Minibinder design against a Gordonia ABM domain-containing protein

The starting design was an 82-residue helical minibinder that met a mostly helical surface of its target, an ABM domain-containing protein from Gordonia.

Target sequence: MNENEIVMIATFPNIPEENVAAFTAAVAESLDAVRTEKGNLQYDWFMDDDRSRCVVLERYRDAAAVVEHVGNVAEVLPRLAQLGGGVEIDVLGTLPADLHAALESRVRAIHGLVAGK

Starting design: SYREALEEFRRALREYLPPDKADLVEQLVRLVERSARSIDPRDMGEIMYKLIQYVLRENGVSEDSIREILRAFVDVWKVVLN

In silico complex, binder last:
């Protein structure tokens, strides 16, 4: 992982059965919203077998790519969170301090890179 | 109205950003437009205020100019919350 790259692991911890259809439709909206993000290097959505929990693996070239992404999903992400029992985001890498402060309500933890191949 | 407030925000961005930052102006306007459609506008407004501030600082905008731009954003958000 390059020094400037930022990985986000977003978790929607509880998708009630009645919300699964709406949640799935909102996932498609999210994929549409990010189609033009050149700095979004990975954006993969995973569900458990029961479709009751969703985890997203996100990789961004740099902090500017994160800013663009936040703007692109500003409408759909709160709806996903409402449908999916909230959203918790863990960050791997480094967020600039002011960007972290802006996203403080959504970021649960940050882990800096200590070693890689 | 929302539309009038949003146009004032766009005008403030154009006033305080140089002409070669027209893409940044439109990026920030789109950010506000998408955020205004949020089902949680109070939380989203707090995020957007700080995010706009971060972006403007990263682009070398003076603190005085940022304050004027953020005043226009607050006017947009007053309409959104009403």

From the binder's second helix, L31 lay against target G71, R34 hydrogen-bonded to target N72, and R37 formed a salt bridge with target E75. Binder I39, in the following loop, rested on target P78, R79 and Q82. The third helix spanned target A74, V67 and the stretch from P96 to R106, with binder R57 pairing with target D98. All structures and effects on binding here were computed, and none was tested by experiment.

1. The mutant R37D/Y54F/D64E altered binder R37, which paired with target E75, Y54, which lay on target V67, P96, D98 and L99, and D64, which had no steady partner. In the model, it was far less sticky toward the target than the starting design. No reliable pose emerged. An aspartate facing E75 may have turned attraction into repulsion, although the other mutations could have contributed.

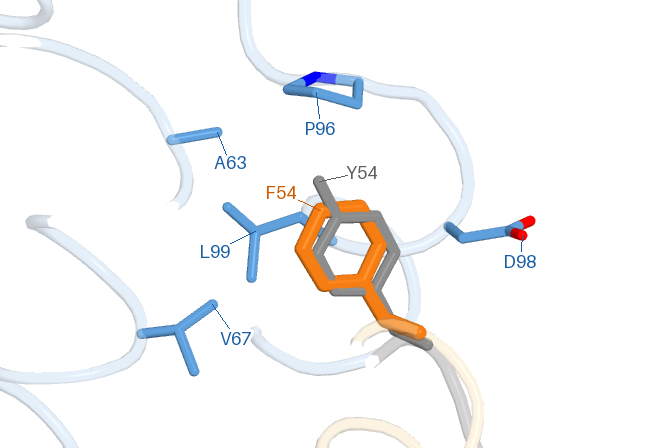
Binder Y54F beside target V67, P96, D98 and L99, with the old side chain gray, the new one orange and target residues blue. The close-ups each come from a single predicted structure, whose polar contacts are dashed; the text follows the consensus of the predictions, so the two can differ.

2. In I39V/M44E/N59E, binder I39 had touched target P78, R79 and Q82, M44 had touched A74 and P78, and N59 had made no lasting contact. The combination was predicted to favor binding and became the running best. V39 kept the isoleucine's partners, while E44 lay on A74 and formed a salt bridge with target R106. Binder S38 gained contact with P78, although R34 lost its hydrogen bond and V55 loosened from target V67. The new charge pair was a plausible source of the gain, but was not tested alone.

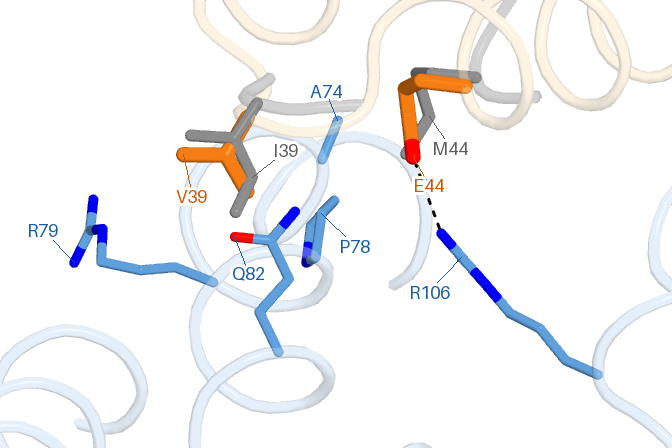
Binder I39V and M44E beside target A74, P78, R79, Q82 and R106.

3. R34K/V39A/R57S replaced binder R34, which lay against target N72, V39, on target P78, R79 and Q82, and R57, the partner of target D98. Predicted affinity fell far below that of the running best. K34 hydrogen-bonded to N72, but A39 only grazed target E75 and P78, binder S38 left P78, and S57 found no steady partner. Weaker loop packing and the missing salt bridge probably outweighed the added hydrogen bond.

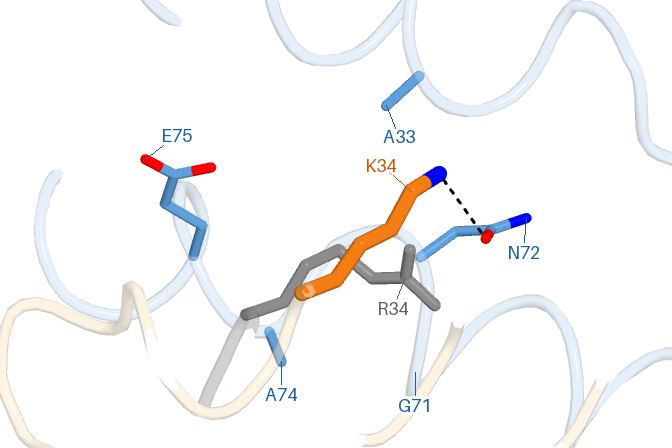
Binder R34K beside target G71, N72, A74 and E75.

4. R34H/S38G/E44G/V55S changed the binder residues resting on target N72, P78 and A74, along with V55, which only brushed V67. This mutant looked like a much worse binder than the running best, with no dependable pose in the model. Glycine at 44 could not pair with target R106 and might also have weakened the helix, but the four effects could not be separated.

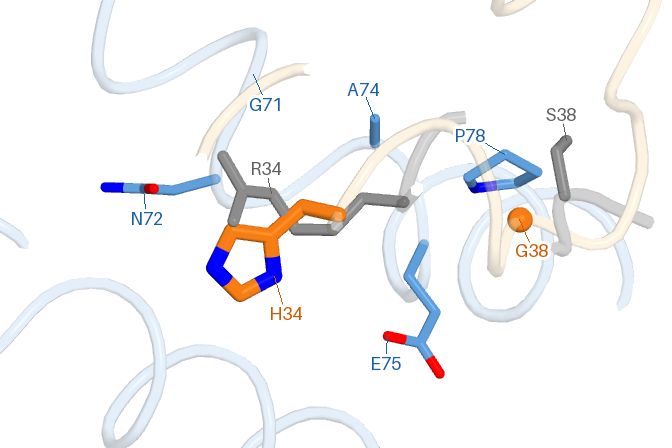
Binder R34H and S38G beside target N72, E75 and P78.

5. L31F/R37V/E44K replaced binder L31, on target G71, and R37 and E44, which paired with target E75 and R106 respectively. The mutations rendered the modelled binder far less sticky. Its placement was uncertain. Neither of those salt bridges could survive, and a lysine near R106 would bring like charges together, so charge offered a likely explanation.

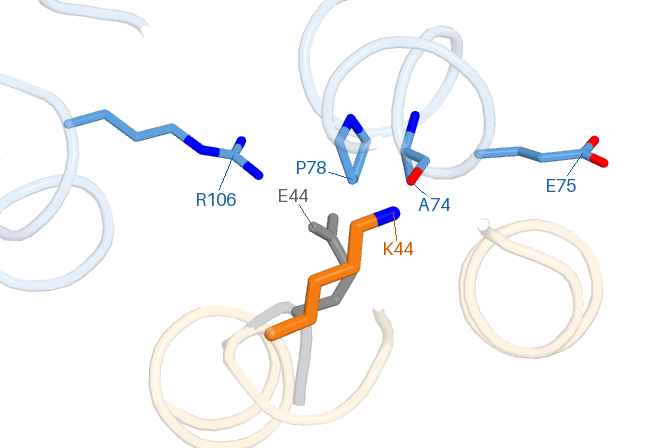
Binder E44K, laid onto the earlier design's pose, beside target A74, P78 and R106.

6. In S35F/V39P, binder S35 had only skimmed target A74, while V39 had covered P78, R79 and Q82. Applied to the running best, the pair was predicted to disfavor binding strongly. F35 reached target V70, G71 and A74, and P39 touched E75 and P78 but not R79 or Q82. Binder R34 regained its hydrogen bond, yet S38 came off P78 and E44 came off A74. The bulky ring or the rigid proline may have displaced these neighbors.

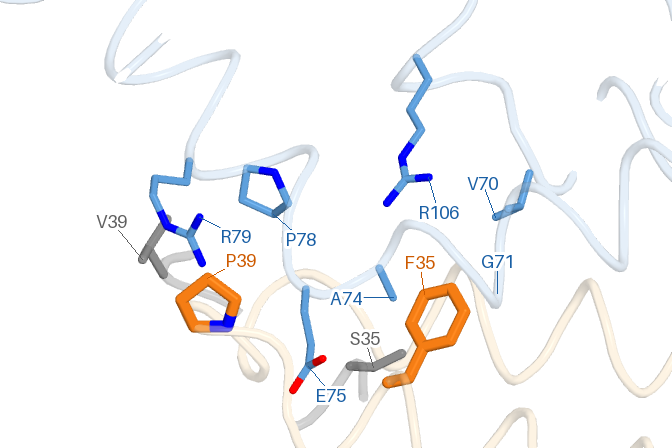
Binder S35F and V39P beside target V70, G71, A74, E75 and P78.

7. E44Y/K50I changed binder E44, which touched target A74 and paired with R106, and K50, which lay on target A102. Computed affinity dropped sharply relative to the running best. The model could not settle on a pose. Tyrosine offered R106 no negative charge and may have been too large for the position.

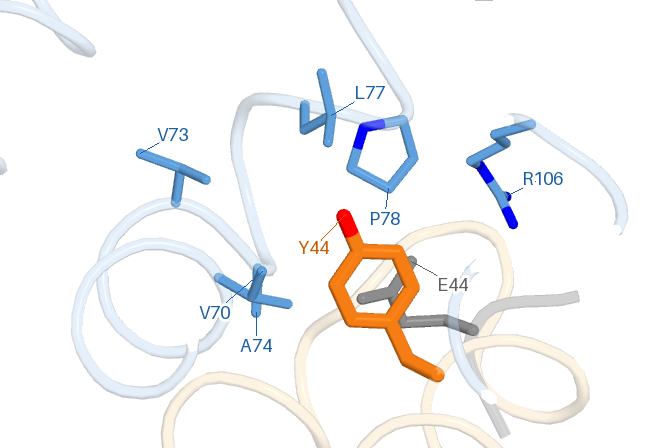
Binder E44Y beside target A74, P78 and R106.

8. E15R/S35A/V39S/L51A involved binder E15, which had no regular partner, S35, which grazed target A74, V39, on target P78, R79 and Q82, and L51, on target V67 and V70. In the prediction it looked like a far worse binder than the running best. No convincing pose was found. Shrinking both V39 and L51 probably removed too much nonpolar surface from the interface.

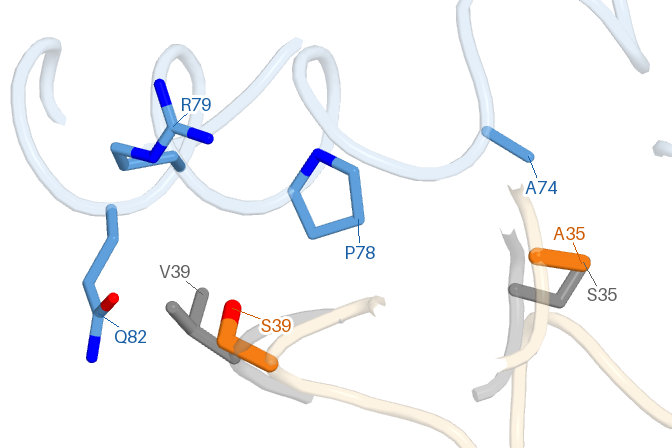
Binder V39S and S35A beside target A74, P78, R79 and Q82.

9. In L31F/S35A/K50G/Y54M, binder L31 had lain on target G71, S35 just at A74, K50 on A102, and Y54 on V67, P96, D98 and L99. The modelled binder became stickier, and this mutant took over as the running best. F31 spread across target E68 and G71, A35 and G50 made only faint contact, and M54 kept the tyrosine's partners except P96. Binder R34 again hydrogen-bonded to N72, and D43 gained a hydrogen bond to target S105 and a salt bridge with R106, while R57 lost D98. Because glycine leaves the helix backbone exposed, G71 may have suited a flat ring, though no mutation could be credited alone. L31F and S35A had each appeared in a losing mutant, showing how much the accompanying mutations mattered.

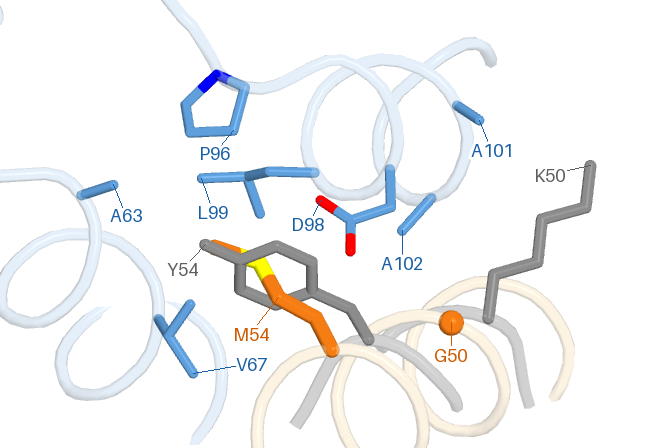
Binder Y54M and K50G beside target V67, P96, D98, L99 and A102.

10. S38W/M48T/L51I replaced binder S38, on target P78, M48, in slight contact with A74, and L51, on V67 and V70. The set was predicted to disfavor binding heavily. It gave no trustworthy pose. Tryptophan may have crowded the loop against P78, or threonine may have disturbed the third helix, but there were no contacts by which to judge.

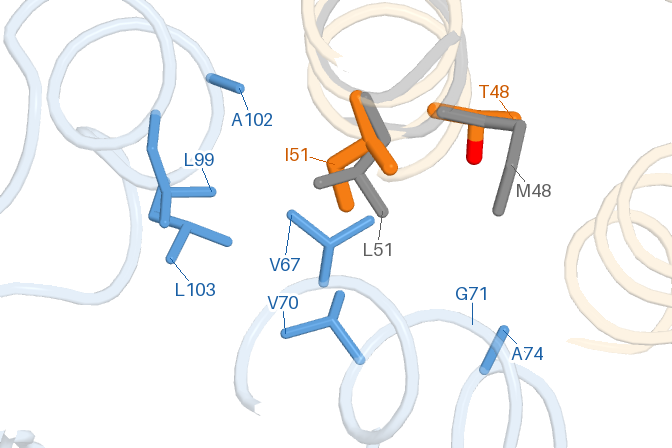
Binder L51I and M48T, laid onto the earlier design's pose, beside target V67, V70 and A74.

11. In R34G/A35D, binder R34 had hydrogen-bonded to target N72 and A35 had lightly touched A74. Expected affinity decreased greatly relative to the running best, and the pose became unreliable. Glycine removed the side chain that reached N72, while aspartate probably put a charge against a largely nonpolar patch.

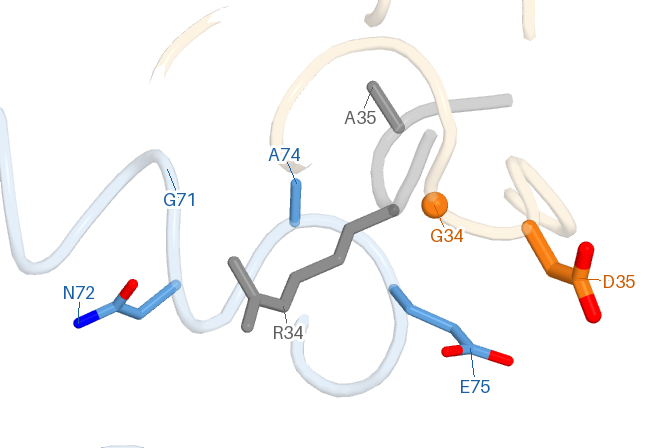
Binder R34G and A35D, laid onto the earlier design's pose, beside target G71, N72 and A74.

12. R34W/A35V changed the same binder residues, facing target N72 and A74, to hydrophobic ones. As modelled, it looked like a much worse binder than the running best. Its position on the target was unresolved. Tryptophan lacks arginine's flexible reach, and branched valine may have needed more room than the position allowed.

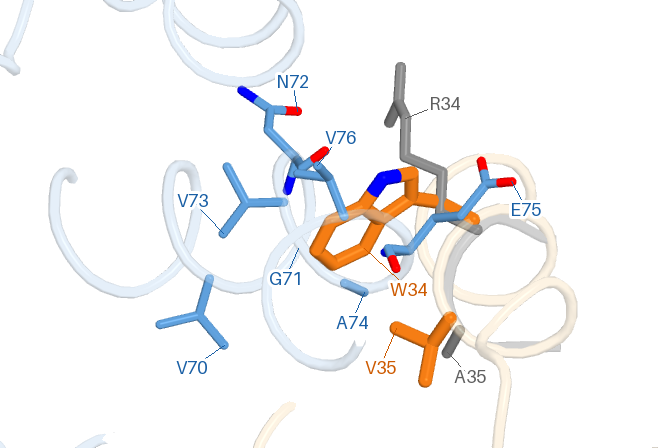
Binder R34W and A35V, laid onto the earlier design's pose, beside target G71, N72, A74 and E75.

13. F31W/A35H/E44D altered binder F31, on target E68 and G71, A35, at the edge of A74, and E44, the partner of R106. These mutations left the binder far less sticky in the model. No clear pose remained. The larger rings may have held the helices apart, and aspartate, though still negative, may have been too short to reach R106.

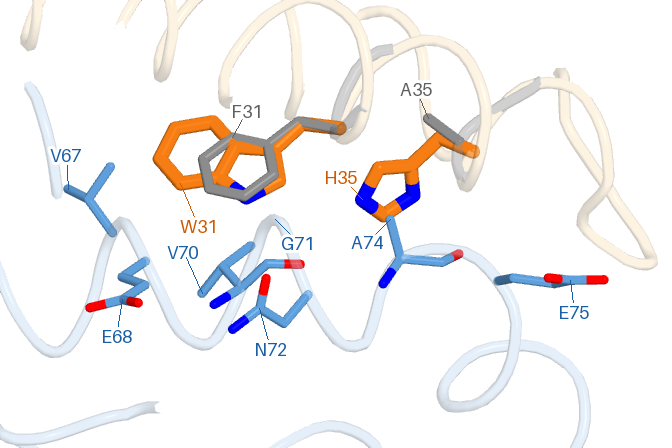
Binder F31W and A35H, laid onto the earlier design's pose, beside target E68, G71 and A74.

14. F31L/R34L put leucine in place of binder F31, which covered target E68 and G71, and R34, which bonded to N72. The pair strongly disfavored predicted binding, and no firm placement was obtained. Leucine at 31 had been compatible with a pose in earlier designs, so suspicion fell more on position 34, where leucine could not donate a side-chain hydrogen bond.

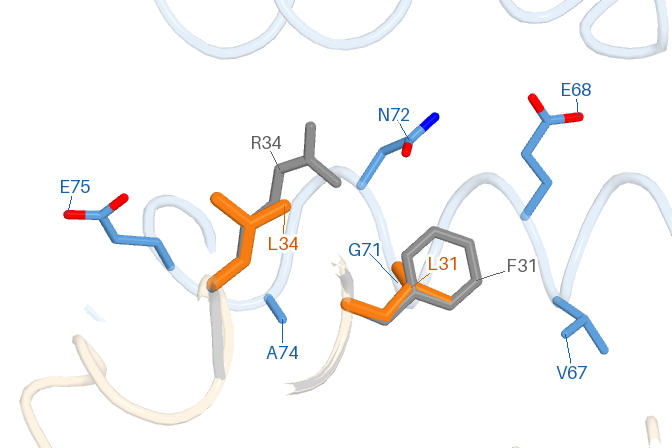
Binder F31L and R34L, laid onto the earlier design's pose, beside target E68, G71 and N72.

15. In R34P/S38T/D43P, binder R34 had engaged target N72, S38 had touched P78, and D43 had bonded to S105 and R106. Modelled affinity was far lower than that of the running best. The pose was uncertain. Besides removing polar side chains, the prolines may have distorted both interface helices, since proline has no backbone NH to donate.

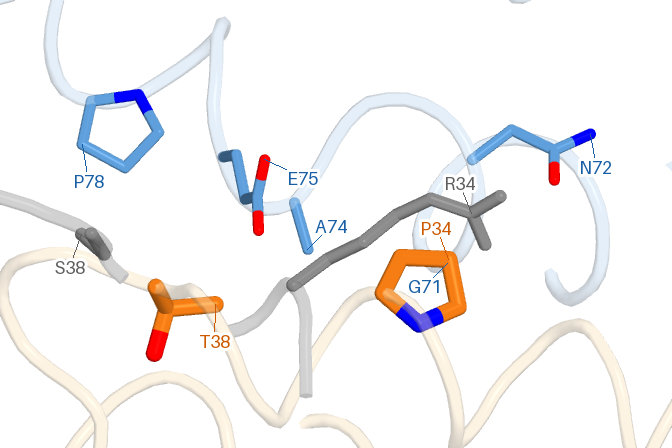
Binder R34P and S38T beside target N72, E75 and P78.

16. Q27Y/R34T changed binder Q27, which just brushed target E68, and R34, on N72. It looked like a far worse binder than the running best in the prediction, which gave no credible pose. Threonine was probably too short to stand in for arginine, while the tyrosine's part was unclear.

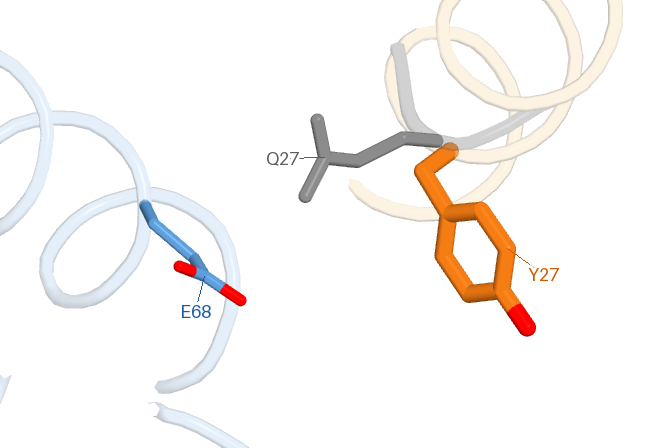
Binder Q27Y, laid onto the earlier design's pose, beside target E68.

17. In L51I/M54Y, binder L51 had rested on target V67 and V70, and M54 on V67, D98 and L99. The pair rendered the binder stickier in the model and was carried forward. I51 kept both valines, and the restored tyrosine recovered target P96, although binder D43 lost its bonds to S105 and R106. Fuller coverage of this mostly nonpolar patch may have explained the gain. L51I had also been in mutant 10, which suggested that S38W or M48T had caused the trouble there.

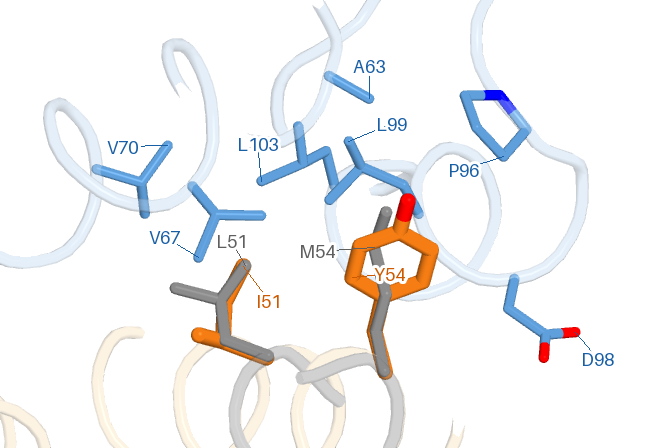
Binder L51I and M54Y beside target V67, V70, P96, D98 and L99.

Mutant 17 was the best design overall, with a confidently modelled interface and far better predicted binding than the start. It carried L31F/S35A/I39V/M44E/K50G/L51I/N59E.

Final design: SYREALEEFRRALREYLPPDKADLVEQLVRFVERAARSVDPRDEGEIMYGIIQYVLREEGVSEDSIREILRAFVDVWKVVLN

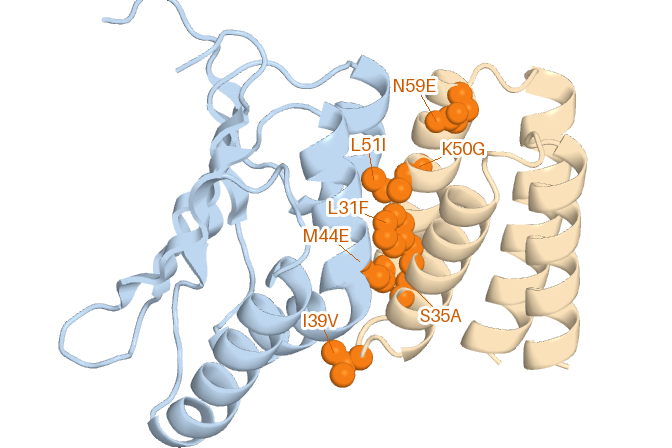
The whole final complex, with the target pale blue, the binder pale orange and the side chains that differ from the start as orange spheres.

The predictions favored nonpolar packing flanked by complementary charges, though every mutant combined mutations, so each preference remained an inference. The packing came from binder F31 over target E68 and G71, a medium aliphatic residue at 51 on V67 and V70, and tyrosine at 54 on V67, P96, D98 and L99, where methionine was also workable. In the loop, small S38 sat on target P78, and valine or isoleucine at 39 covered P78, R79 and Q82. Around these, binder R37 paired with target E75, R57 with D98, and E44 with R106, which binder I47 also touched. Arginine was the favored residue at 34, against target N72, since every mutant that replaced it fared much worse.

The predictions argued against anything larger than alanine or serine at binder position 35, against alanine, serine or proline at 39, and against shrinking the side chain at 51. They also disfavored prolines in the interface helices and removing or reversing the charges that faced target E75 and R106.